Redesigning a minibinder for Bartonella PdeM

The target was PdeM, a ligase-associated DNA damage response endonuclease from an unclassified Bartonella.

Target sequence: MRTAFKIGFCGQDLILDASGAIYWPSEKLLIIADLHFEKGNAFARQGHLIPPLDTKITIEKLTKLFAHYQPEAILSLGDSFHDTRIFNFIAPDIRQYLTSLSQQFHWIWISGNHDPFLPDNLNGEIVTKKKIQTLTFCHEPQKNGEKGQVSGHLHPAKRIKRYGASIRGFCFATDFSRLILPALGAYAGGLDLEHRAFNGLFDVKKLVAFLLHQGEIFPIKPQ

Starting binder sequence: MSKREKLLEEIDEMLEYVSETPSTKGFKAFTRLFSLEEVVKKLDNDEVFDSFYEYFKEIVEEVE

All structures and binding effects described here were predicted by computation, and none was measured.

The first round made two replacements in the binder, Phe34Glu and Ser51Val. Phe34, in helix 2, had rested against target Arg162, while Ser51, in helix 3, had hydrogen-bonded to the backbone of target Lys6. The pair was predicted to boost binding and became the baseline. Glu34 formed a salt bridge with Arg162 and a hydrogen bond with target Tyr163, and Val51 lay against target Phe5. Either charge pairing or the new nonpolar contact could have helped.

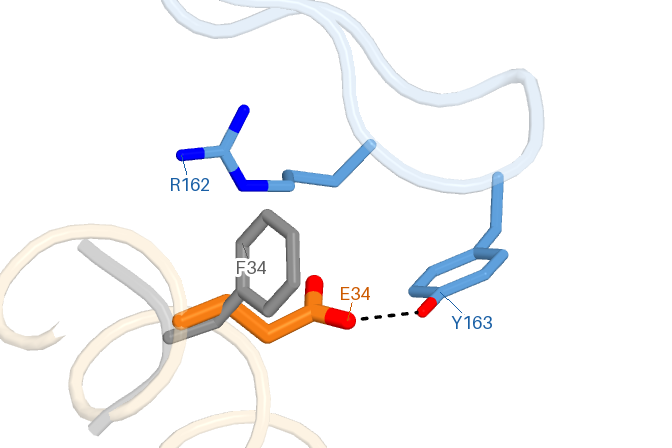
Phe34Glu beside target Arg162 and Tyr163, with the old side chain gray, the new one orange and target residues blue. The close-ups each come from a single predicted structure, whose polar contacts are dashed; the discussion ignores those that don't recur across predictions.

Round two tried Ile59Val in helix 3, where the isoleucine had no stable contact with the target. By the model, this design was more likely to bind, and it was carried forward. Valine made no stable contact either, although binder Phe52 regained a contact with target Phe210 lost in round one. The benefit may have been indirect.

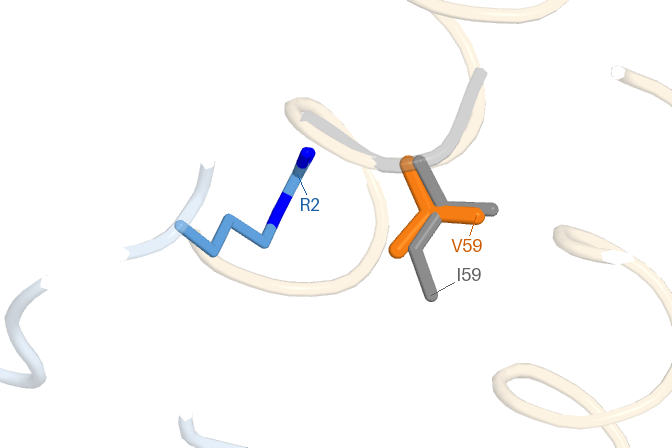
Ile59Val shown with target Arg2.

Round three combined Glu34Trp and Tyr55Phe. In this baseline, Glu34 only brushed target Arg162 and Tyr163, while Tyr55 lay against target Arg2, Phe5, Phe218 and Pro219. Predicted binding diminished, and the baseline stood. Trp34 leaned on Arg162, and Phe55 kept all but the Arg2 contact. Removing a negative charge near Arg162 was one plausible cost.

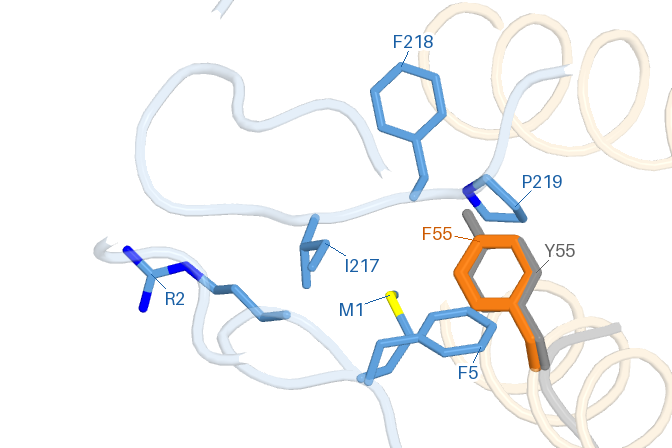
Tyr55Phe among target Arg2, Phe5, Phe218 and Pro219.

In round four, Thr31Gln and Leu43Glu altered a threonine touching target Arg162 and a loop leucine touching target Lys206 and Val208. The model made this variant far less likely to bind, and it was dropped. It had no reliable placement on the target, so its contacts could not be read. A carboxylate beside nonpolar Val208 may have been unfavorable.

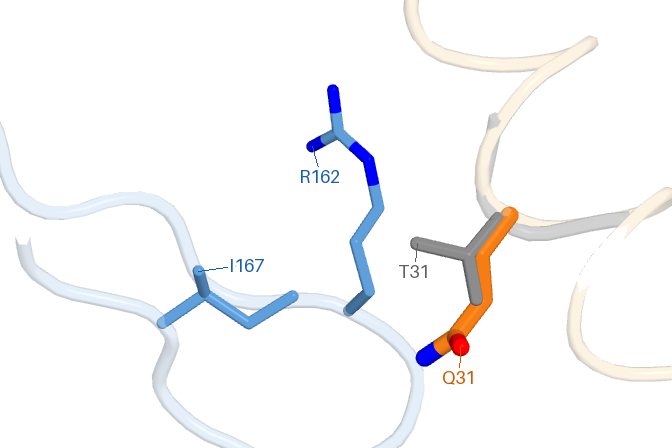
Thr31Gln overlaid on the baseline pose, near target Arg162 and Ile167.

Round five introduced Lys28Leu and Glu38Pro. Lys28 had formed a salt bridge with target Glu216, and Glu38 had paired with target Arg162 while touching target Lys221. The replacements were predicted to diminish binding greatly and were discarded. Both bridges disappeared, and Pro38 only grazed Lys221. Proline, which lacks a backbone amide hydrogen, may also have disturbed helix 2.

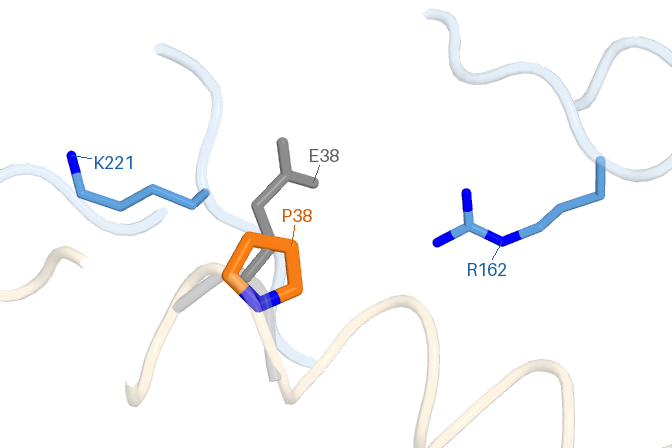
Glu38Pro with target Arg162 and Lys221.

Round six made the single replacement Val39Ala, at a helix 2 position nestled against target Pro219, Ile220 and Lys221. Modelled binding fell sharply, so valine stayed. Alanine scarcely reached Ile220 and Lys221, and the binder shifted, losing the Lys28 salt bridge and the contacts of its Arg32 and Ser35 with target Phe218. The branched valine side chain probably helped seat the whole helix.

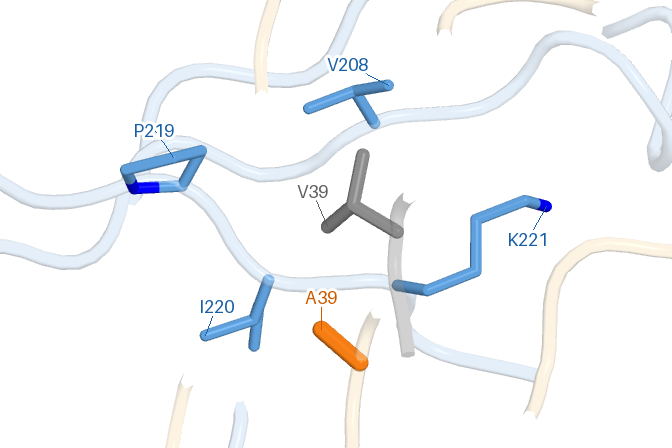
Val39Ala among target Val208, Pro219, Ile220 and Lys221.

Round seven tested Glu34Ala, removing the glutamate that lightly touched target Arg162 and Tyr163. The variant was less likely to bind, by the model, and was set aside. Ala34 contacted Tyr163, but binder Thr31 lost touch with Arg162. Together with the phenylalanine and tryptophan variants, this suggested that negative charge served position 34 better than nonpolar contact alone.

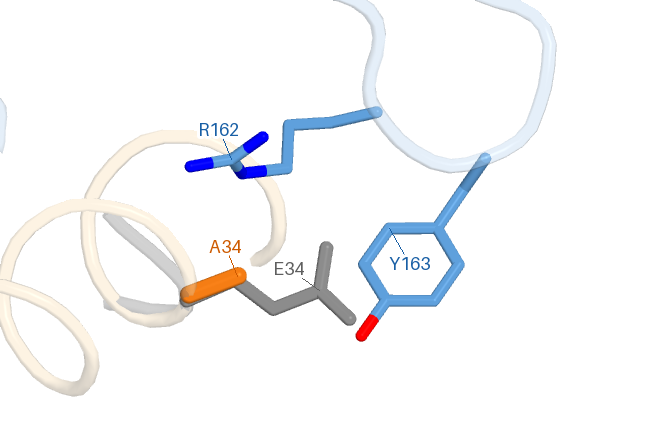
Glu34Ala beside target Arg162 and Tyr163.

Round eight paired Leu36Val with Glu62Asp. Leu36 had only skimmed target Pro219, and Glu62 was similarly marginal at target Met1 and Arg2. A large predicted loss of binding left the baseline unchanged. No dependable bound arrangement emerged, and such faint original contacts did not explain why. Valine, a poorer helix former than leucine, might have weakened the binder's own fold.

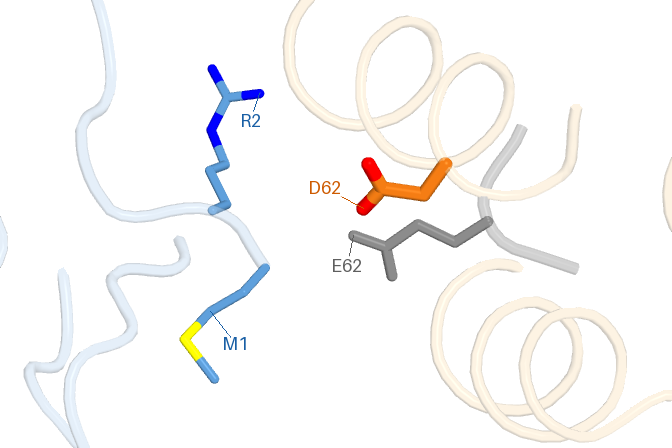
Glu62Asp near target Met1 and Arg2.

Round nine brought Leu43Ile and Phe52Asn. Leu43 had touched target Lys206 and Val208, and Phe52 had sat among target Phe5, Val208, Phe210 and Pro219. By the model, binding became far less likely, and neither replacement was kept. The binder could not be placed with confidence. A small polar amide probably suited that hydrophobic patch poorly, though the isoleucine could also have contributed.

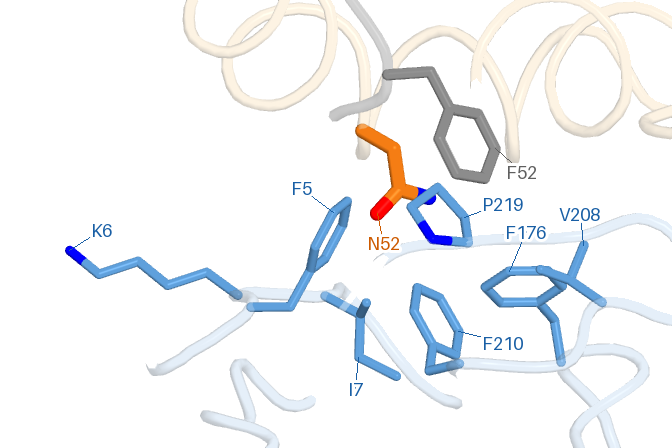
Phe52Asn overlaid on the baseline pose, among target Phe5, Val208, Phe210 and Pro219.

In round ten, Lys42Ala and Val48Asn changed residues that had contacted target Lys221 and Phe176, respectively. Together they were predicted to boost binding, and they entered the baseline. Ala42 still touched Lys221, while Asn48, in the loop, hydrogen-bonded to the backbone of target Gly8. Binder Val39 and Leu43 gained contacts with target Val208 and Phe176, respectively, although binder Asp44 lost its backbone hydrogen bond to target Lys205. Less repulsion between lysines or the new loop anchor could explain the gain.

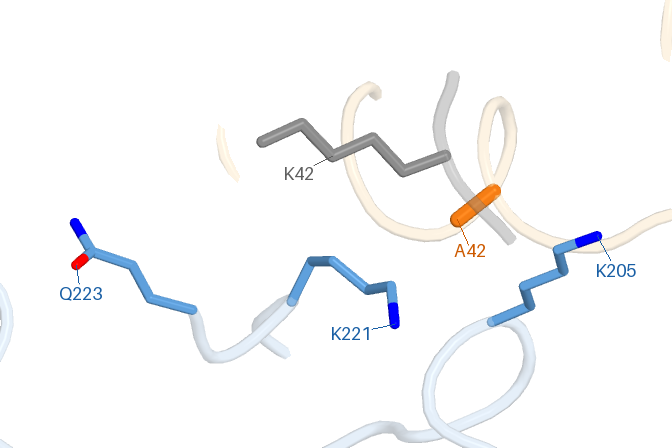
Lys42Ala with target Lys205, Lys221 and Gln223.

Round eleven tried Ser35Ile and Leu36Arg. Ser35 had hydrogen-bonded to target Arg162 and touched target Ile220, while Leu36 just reached target Pro219. Predicted binding diminished steeply, and the pair was rejected. With the binder's position uncertain, possible causes included the missing serine hydroxyl and a charge where leucine may have supported the fold.

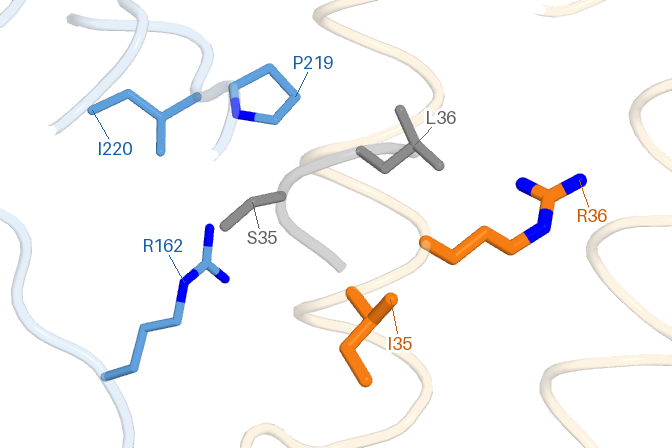
Ser35Ile and Leu36Arg overlaid on the baseline pose, near target Arg162, Pro219 and Ile220.

Round twelve combined Arg32Gln and Glu38Lys. Arg32 had formed a salt bridge with target Glu216 and lain against target Phe218, and Glu38 had paired with target Arg162. The design was far less likely to bind, by the model, and was not retained. Gln32 made no lasting contact, Lys38 touched target Lys221, and binder Glu34 and Ser35 lost their hydrogen bonds to the target. The likely cost was poorer charge matching at both sites.

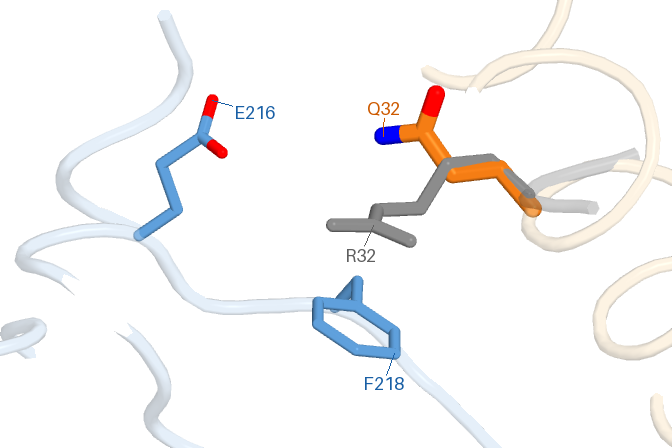
Arg32Gln beside target Glu216 and Phe218.

Round thirteen made Arg32Leu alone, again replacing the partner of target Glu216 and Phe218. This was predicted to diminish binding, so arginine remained. Leucine preserved the Phe218 contact but could not form the salt bridge, and binder Glu34 lost its own bridge to target Arg162. Nonpolar contact apparently did only part of the arginine's job.

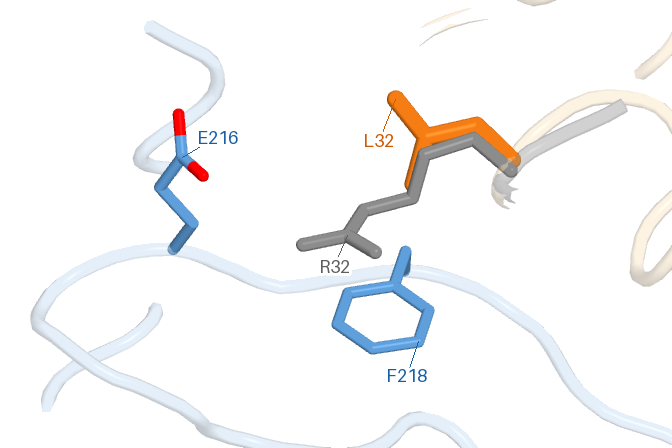
Arg32Leu beside target Glu216 and Phe218.

Round fourteen introduced Phe27Tyr and Glu38Phe, where Phe27 had rested on target Tyr163 and Glu38 had bridged to target Arg162. Binding became much less likely in the model, and the baseline held. No trustworthy complex was obtained. Exchanging an acid for a bulky ring near Arg162 may have hurt, but the effect of the added tyrosine hydroxyl could not be separated from it.

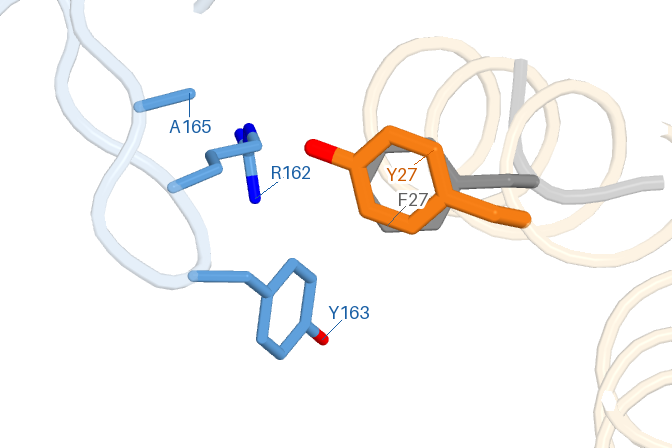
Phe27Tyr overlaid on the baseline pose, near target Arg162, Tyr163 and Ala165.

Round fifteen made Thr31Ile and Ser35Gln. Thr31 had touched target Arg162 and Tyr163, and Ser35 had hydrogen-bonded to Arg162 while contacting target Ile220. The pair boosted predicted binding and was adopted. Ile31 met target Ile167, and Gln35 kept the Ile220 contact while hydrogen-bonding to the backbone of target Lys221. Binder Asp44 gained a salt bridge with target Lys206, whereas binder Glu38 lost its bridge to Arg162. Better hydrophobic matching and glutamine's longer reach may have outweighed that loss.

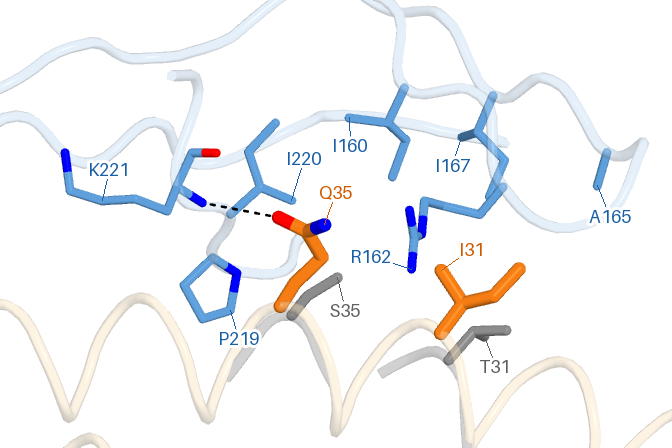
Thr31Ile and Ser35Gln among target Arg162, Ile167, Ile220 and Lys221.

Round sixteen tested Tyr55Phe alone, at the ring lying against target Arg2, Phe5, Phe218 and Pro219. Predicted binding was essentially unchanged, and the baseline kept tyrosine. Phenylalanine made the same contacts, suggesting that the hydroxyl mattered little and that Glu34Trp had been the costlier replacement in round three, although the baseline had since changed.

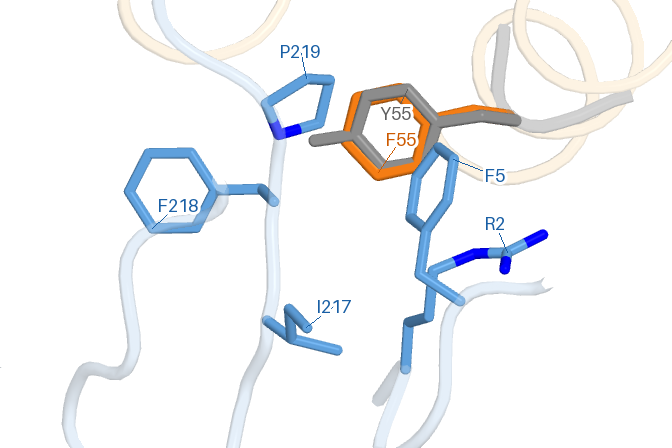
Tyr55Phe with target Arg2, Phe5, Phe218 and Pro219.

The best design came from round fifteen and carried Thr31Ile, Phe34Glu, Ser35Gln, Lys42Ala, Val48Asn, Ser51Val and Ile59Val. By the model, it was far more likely to bind than the starting design, and its interface was predicted with confidence.

Final binder sequence: MSKREKLLEEIDEMLEYVSETPSTKGFKAFIRLEQLEEVVKALDNDENFDVFYEYFKEVVEEVE

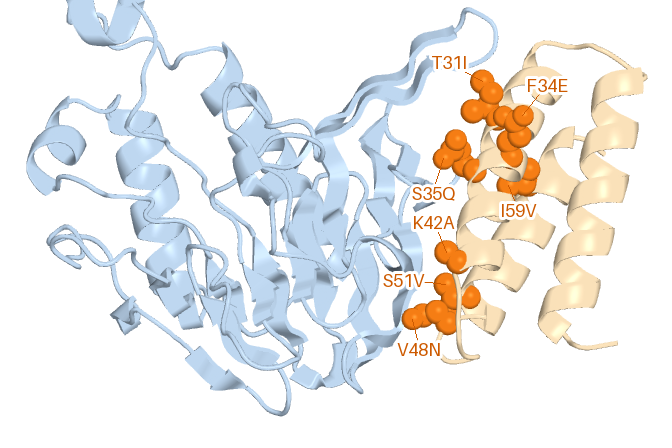
The final complex, with the target pale blue, the binder pale orange and side chains that differ from the start as orange spheres.

Overall, the predictions favored a hydrophobic center, with binder Val39 against target residues 219 to 221 and aromatic rings at binder positions 52 and 55 over target Phe5 and Pro219. Either tyrosine or phenylalanine served at 55. Around this center they favored complementary charges, with binder Lys28 and Arg32 facing target Glu216 and binder Glu34 facing target Arg162. Paired replacements also supported nonpolar side chains at binder positions 31 and 51, a small one at 42, and amides at 35 and 48 that reached the target backbone.

The clearest changes to avoid in the binder were shrinking Val39 and removing the charge of Arg32 or Glu34. Variants that altered its Leu36, Glu38, Leu43 or Phe52 also fared much worse in the predictions, though always alongside a second replacement, which left their individual shares uncertain.